# Reading a nanobody interface with a Tilletia barrel protein

The starting design is a 120-residue nanobody that sits across helices and a neighboring loop of its target, a stress-response A/B barrel domain-containing protein from Tilletia. All structures and binding effects here are computed predictions, not experimental findings.

Target sequence: MSTSEVIHCVYLKYNSDVSAEQQADVFRQFYELKDACKSSSGEPYIAKIQCGSENTSTEGAGKGFDHAFVVTFSSAEDVKYYVDEDPKHDEFKKFVKPLLADAFIFDFKPTTPDSTSPSA

Starting design: QVQLVESGGALVQPGGSLRLSCAASGFTSSFGIMSWYRQAPGKEREWVAAIVTAGSGKSYEDSVKGRFTISRDDARNTVYLQMNSLKPEDTAVYYCARFDIVDSKLHTYWGQGTQVTVSS

Residues are numbered sequentially along each chain, not by an antibody scheme. Of the nanobody's three binding loops, CDR1 rests against target Q22, F95, P98 and L99. CDR2 covers target K97 to L99 and hydrogen-bonds to D17, while CDR3 spans target D25, Q29, E91, K94 and F95. Framework residue W47 leans on target K94 and K97.

Each mutant makes one swap in the working design, the best nanobody so far, and is compared with it.

## Across the three binding loops

G55 in CDR2 only grazes target D17. Does G55Y bring about stronger predicted binding than the starting design has?

Result: No, predicted binding weakens sharply, and the mutant has no reliable docked position. The loop may need glycine's small size or backbone freedom.

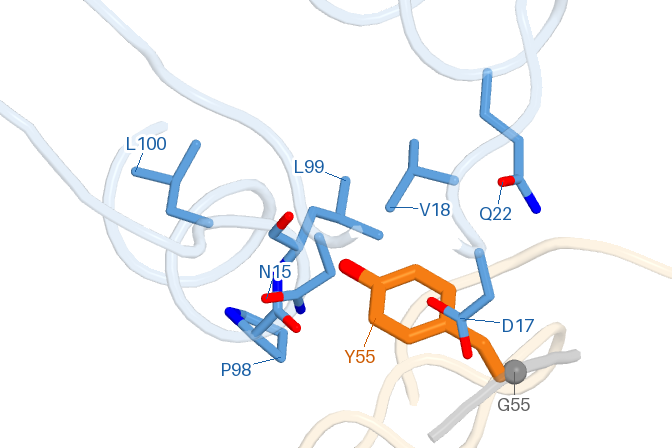
G55Y laid onto the earlier pose near target D17, Q22 and P98, with the old residue gray, the new side chain orange and target residues blue. In every panel, a dashed line is a polar contact in that particular model; the text counts only contacts that most of the models share.

L106 in CDR3 lies against target E91 and F95, and its backbone hydrogen-bonds to target Q29. Consider L106Y: does predicted binding drop?

Result: Yes, it drops steeply in the model. No convincing complex forms, perhaps because a rigid ring cannot fit where leucine does.

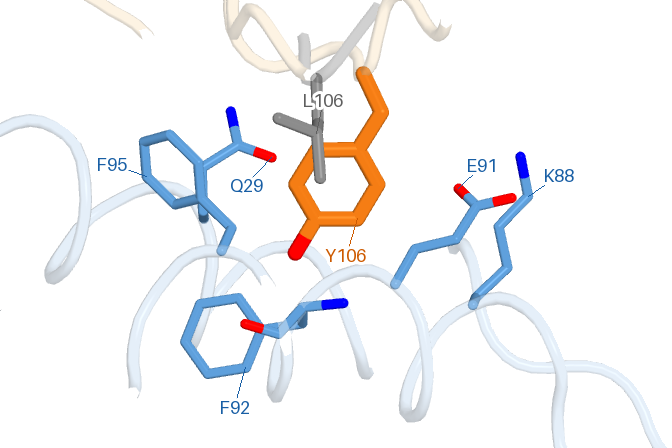
L106Y among target Q29, E91, F92 and F95.

I33 in CDR1 touches target F95, P98 and L99. Does I33V gain or lose predicted affinity?

Result: It gains predicted affinity, and I33V joins the working design. Valine keeps target F95 and P98 but lets go of L99. Having one carbon fewer may let the surrounding loops settle more comfortably.

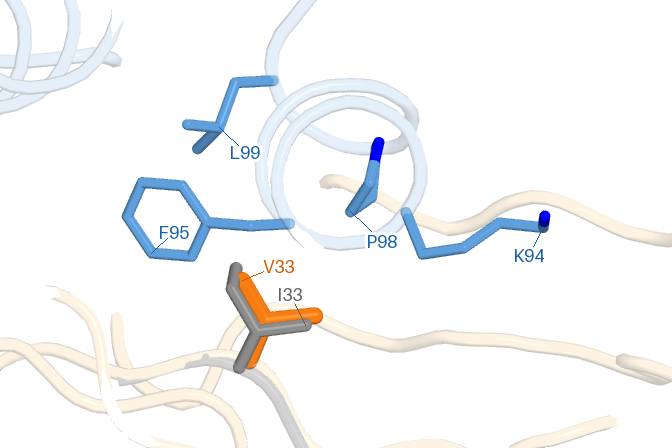
I33V beside target F95, P98 and L99.

T108 in CDR3 hydrogen-bonds to target E91. Does T108H strengthen modelled binding?

Result: No, modelled binding is far weaker. Histidine still hydrogen-bonds to target E91, but binder F99 loses touch with target K94, suggesting that the larger side chain shifts CDR3.

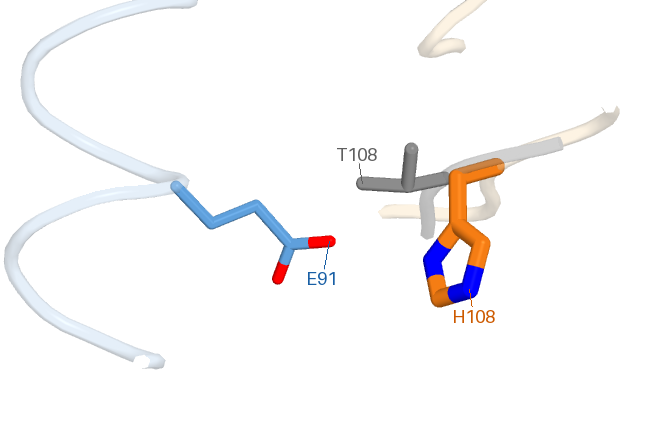
T108H next to target E91.

I101 in CDR3 nestles against target D25, Q29 and F95. With I101Y, does predicted binding fall?

Result: Yes, the predicted fall is large. Tyrosine retains only target Q29. Binder S104 and L106 lose their backbone hydrogen bonds to that residue, and binder F99 leaves target E91. The ring probably pries the loop away.

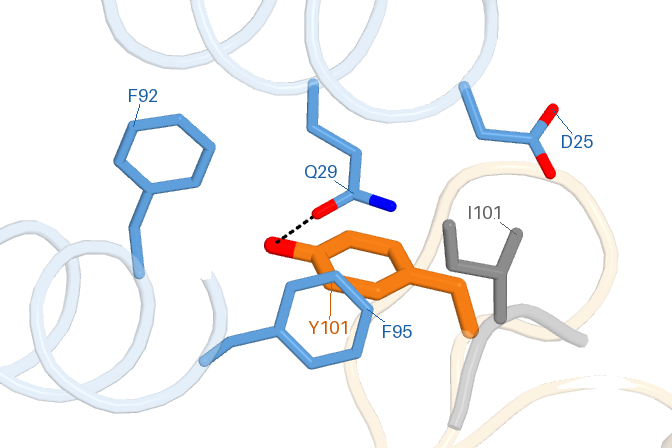
I101Y with target D25, Q29, F92 and F95.

V52 in CDR2 sits on target P98 and L99. Is V52F expected to gain or lose affinity?

Result: It is expected to lose a great deal, and the model cannot place it with confidence. Phenylalanine is hydrophobic like this patch, but likely too big for the space.

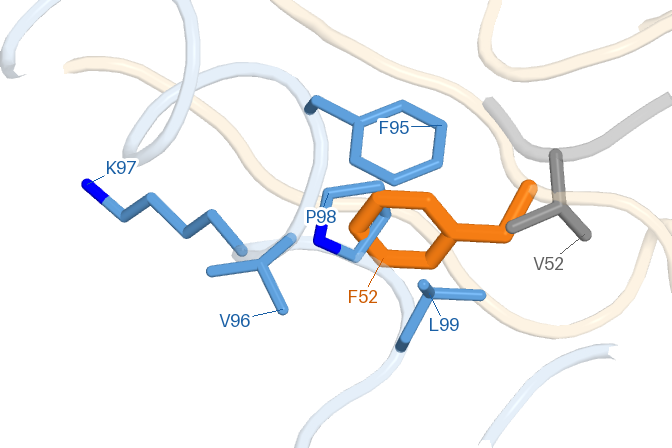
V52F laid onto the earlier pose, near target P98 and L99.

## CDR3 against the target's helices

In the working design, L106 contacts target E91, F92 and F95 and keeps its backbone bond to Q29. Does L106M lead to tighter predicted binding?

Result: No, predicted binding roughly matches the working design, so leucine stays. Methionine holds target F92 and F95 but gives up E91 and the Q29 bond, and binder F99 loses target K94. Meanwhile, binder F31 reaches target V26 and binder S104 hydrogen-bonds to target R28. These gains and losses may cancel.

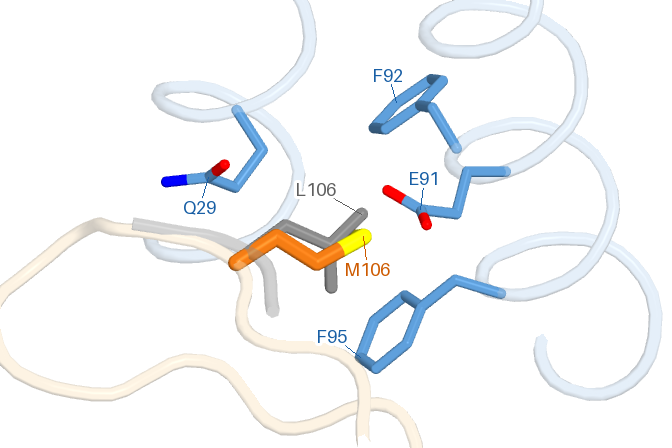
L106M facing target Q29, E91, F92 and F95.

L106I replaces that same leucine, still against target E91, F92 and F95, with its isomer. Does computed binding drop?

Result: Yes, computed binding drops. Isoleucine keeps all of leucine's partners and the backbone bond, so the contacts do not explain the loss. Branching closer to the backbone might strain the loop.

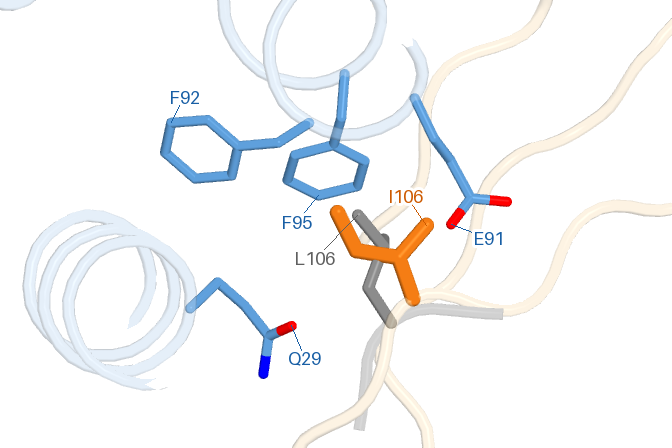
L106I beside target Q29, E91, F92 and F95.

Binder F99 in CDR3 presses against target E91, K94 and F95. Does F99K gain or lose modelled affinity?

Result: It loses heavily in the model, with no dependable binding geometry. Lysine could in principle pair with target E91, but a positive charge beside target K94 and the nonpolar F95 probably costs more.

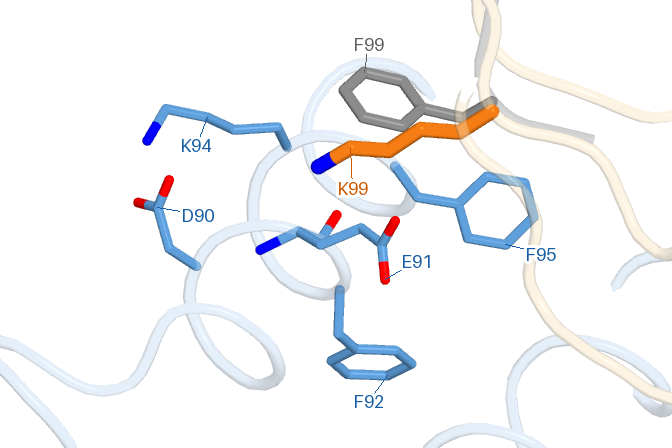
F99K laid onto the earlier pose, near target E91, K94 and F95.

Binder I101 bridges from target D25 and Q29 to F95. Does I101R produce stronger predicted binding?

Result: No, predicted binding weakens. Arginine stays against target D25 and Q29 and forms salt bridges with D25 and E32, but it leaves F95 and approaches the positively charged R28. Binder S104 and L106 also lose their backbone bonds to target Q29, as with tyrosine. The salt bridges apparently cannot repay those costs.

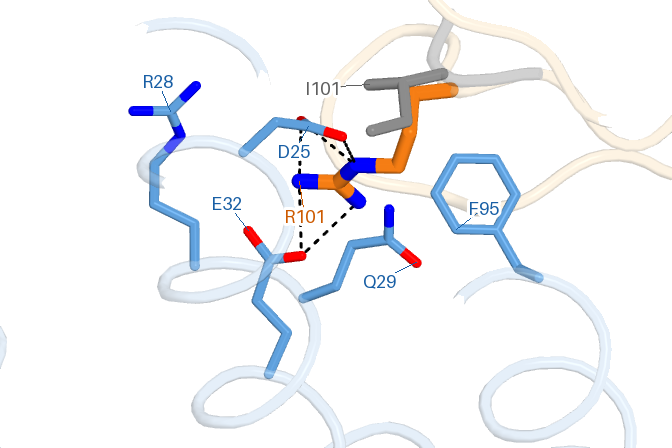
I101R among target D25, R28, Q29, E32 and F95.

## CDR2 between target D17 and P98

Binder G55 lies just within reach of target D17. Consider G55S: does modelled binding decline?

Result: Yes, it declines in the model. Serine finds no lasting partner, and contacts shift elsewhere. The backbone bond to target D17 passes from binder S56 to G57, and binder Y37 replaces W47 against target K94. Binder V52 leaves target P98, while binder T108 settles against target E91. Since both serine and tyrosine fare worse, glycine may be setting the loop's shape.

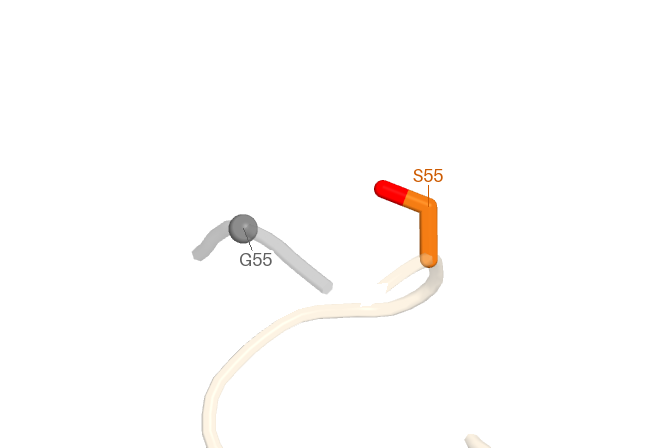
G55S with the old binder laid onto the new pose and no target residue close enough to draw.

Binder V52 covers target P98 and L99. Does V52W raise or lower predicted affinity?

Result: It lowers predicted affinity greatly. Tryptophan keeps target L99 and reaches D17, V18 and Q22, but loses P98. Like phenylalanine, it seems too large for valine's place.

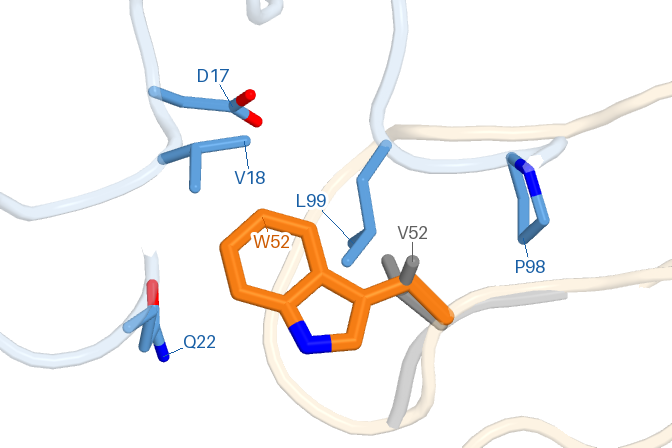
V52W with target D17, V18, Q22, P98 and L99.

G57 in CDR2 brushes target N15 and P98. Does G57W make computed binding stronger?

Result: No, computed binding is much weaker, and no trustworthy pose emerges. A light contact need not mean spare room, and tryptophan may crowd the target or distort the loop.

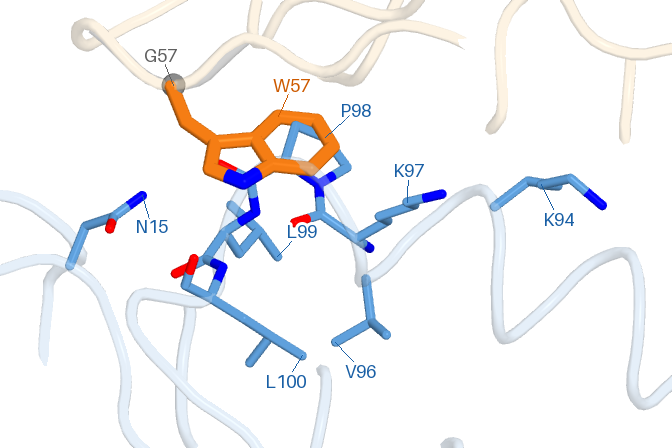
G57W laid onto the earlier pose, near target N15, K97 and P98.

A50 in CDR2 rests on target P98. With A50F, does predicted binding drop?

Result: Yes, the predicted drop is severe, and the docking becomes uncertain. A phenyl ring probably overfills a gap suited to a methyl group.

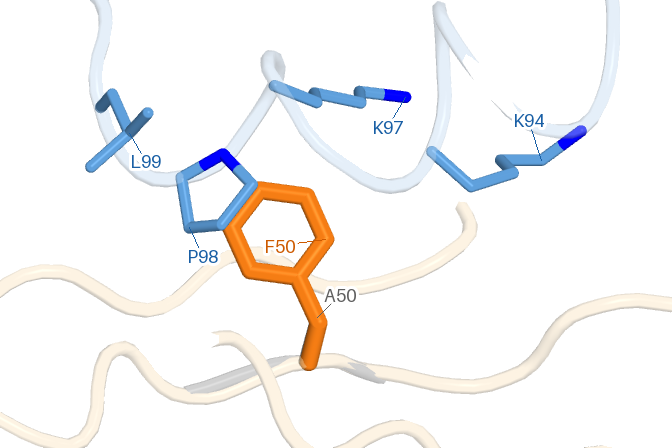
A50F laid onto the earlier pose, near target K94, K97 and P98.

## CDR1 and CDR3 around target F95

F31 in CDR1 contacts target Q22, F95 and L99. Does F31T gain or lose predicted affinity?

Result: It gains predicted affinity, so F31T is carried forward with I33V. Threonine keeps target Q22, releases F95 and L99, and hydrogen-bonds to D25. A small polar side chain may suit this polar stretch of helix, or removing the ring may ease crowding.

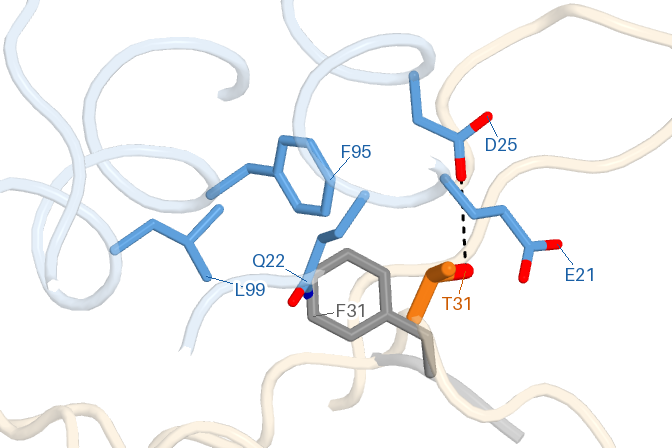
F31T near target Q22, D25, F95 and L99.

Binder F99 still meets target E91, K94 and F95. Does F99I bring about stronger modelled binding?

Result: Yes, modelled binding strengthens, and F99I enters the working design. Isoleucine contacts target K94 and F95 but no longer E91. Taken with the lysine mutant, this suggests the site prefers a compact, nonpolar side chain.

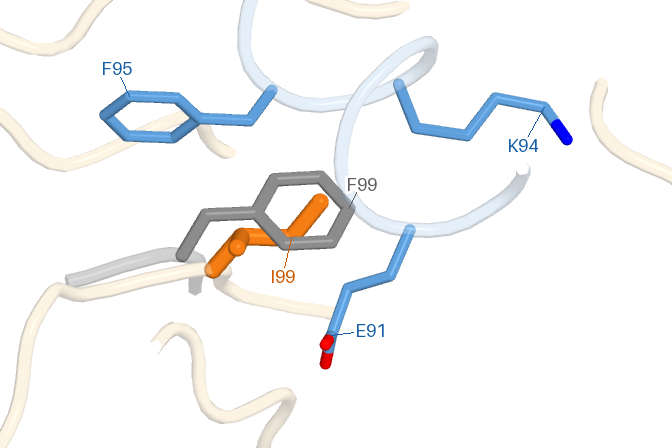
F99I beside target E91, K94 and F95.

## The CDR3 rim and the CDR2 patch

H107 in CDR3 makes only glancing contact with target E91. Consider H107K: does predicted binding drop?

Result: No, it holds about steady in the model, and histidine stays. Lysine also just skims target E91, probably too loosely for the opposite charges to matter.

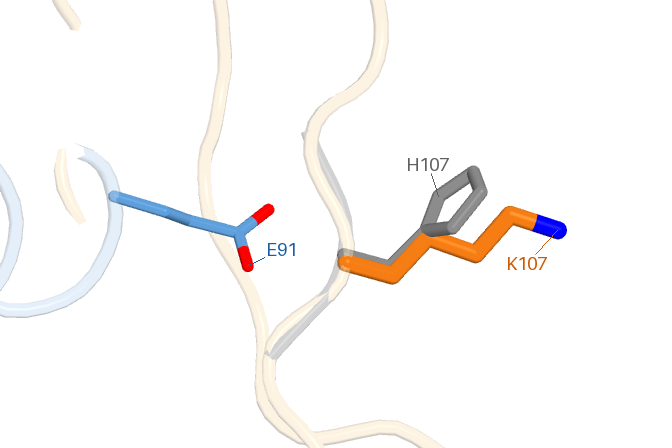
H107K near target E91.

V52T puts a hydroxyl in place of one methyl on the binder valine touching target P98 and L99. Does it gain or lose computed affinity?

Result: It loses computed affinity. Threonine keeps both contacts, but binder A54 loses a backbone hydrogen bond to target Q22. The shape is nearly unchanged, so a polar group on a nonpolar patch is the likely problem.

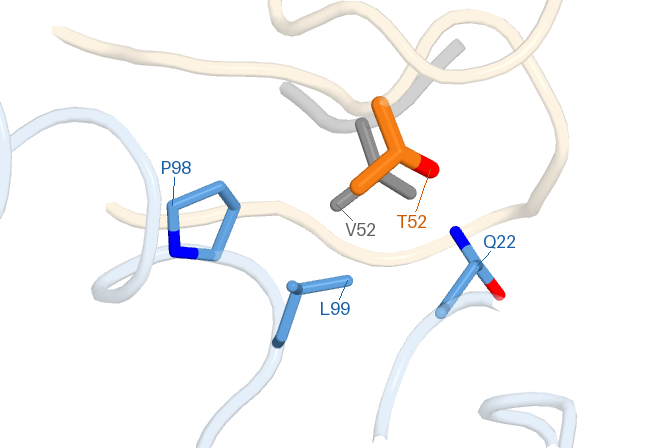
V52T with target Q22, P98 and L99.

K105 in CDR3 scarcely reaches target Q29. Does K105Y improve predicted binding?

Result: No, predicted binding is about the same, and lysine stays. Tyrosine lies against target E32 and A36, but these peripheral contacts seem to add little.

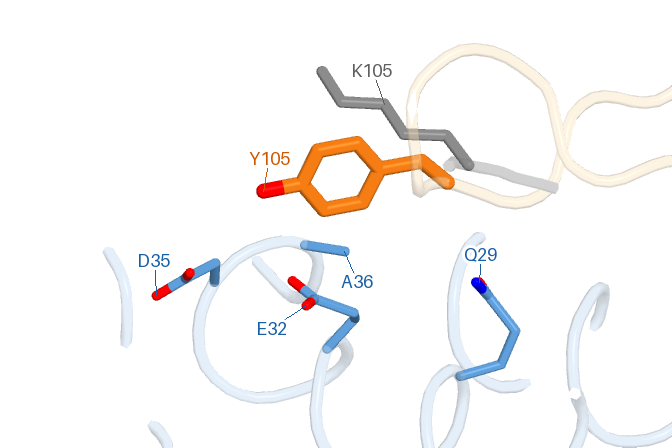
K105Y beside target Q29, E32, D35 and A36.

## What this target wants from a binder

The best design in the series combines I33V, F31T and F99I. It is predicted to bind far better than the start, with a confidently modelled interface.

Final design: QVQLVESGGALVQPGGSLRLSCAASGFTSSTGVMSWYRQAPGKEREWVAAIVTAGSGKSYEDSVKGRFTISRDDARNTVYLQMNSLKPEDTAVYYCARIDIVDSKLHTYWGQGTQVTVSS

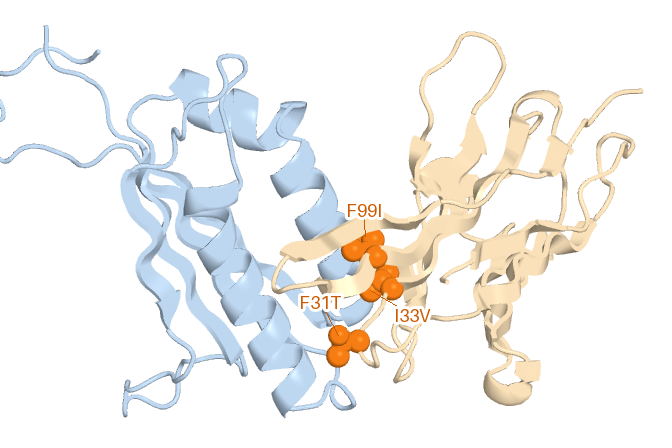
The final complex, with the target pale blue, the binder pale orange and the side chains from F31T, I33V and F99I as orange spheres.

The predictions favor compact, nonpolar side chains over the target's F95, P98 and L99. Binder V33, A50 and V52 cover target P98, while binder I99, I101 and L106 join V33 around target F95. Shape matters too: at binder position 106, methionine is tolerated in place of leucine, but isoleucine and tyrosine fare worse.

Around that patch, the models favor keeping the hydrogen bonds from binder S56 to target D17, A54 to target Q22, S104 and L106 to target Q29, and T108 to target E91. Binder position 31 prefers threonine to phenylalanine against target Q22, although its bond to target D25 is absent from the final model and remains uncertain.

The predictions argue against aromatic bulk at binder positions 50, 52, 55, 57, 101 and 106, positive charge at 99 and 101, histidine at 108, and even a small polar replacement at 52 or 55. Rim positions 105 and 107 accept the swaps tried without clear benefit. Every retained swap makes a side chain smaller, so what the models favor on this surface is a close, uncrowded fit that leaves the backbone hydrogen bonds intact.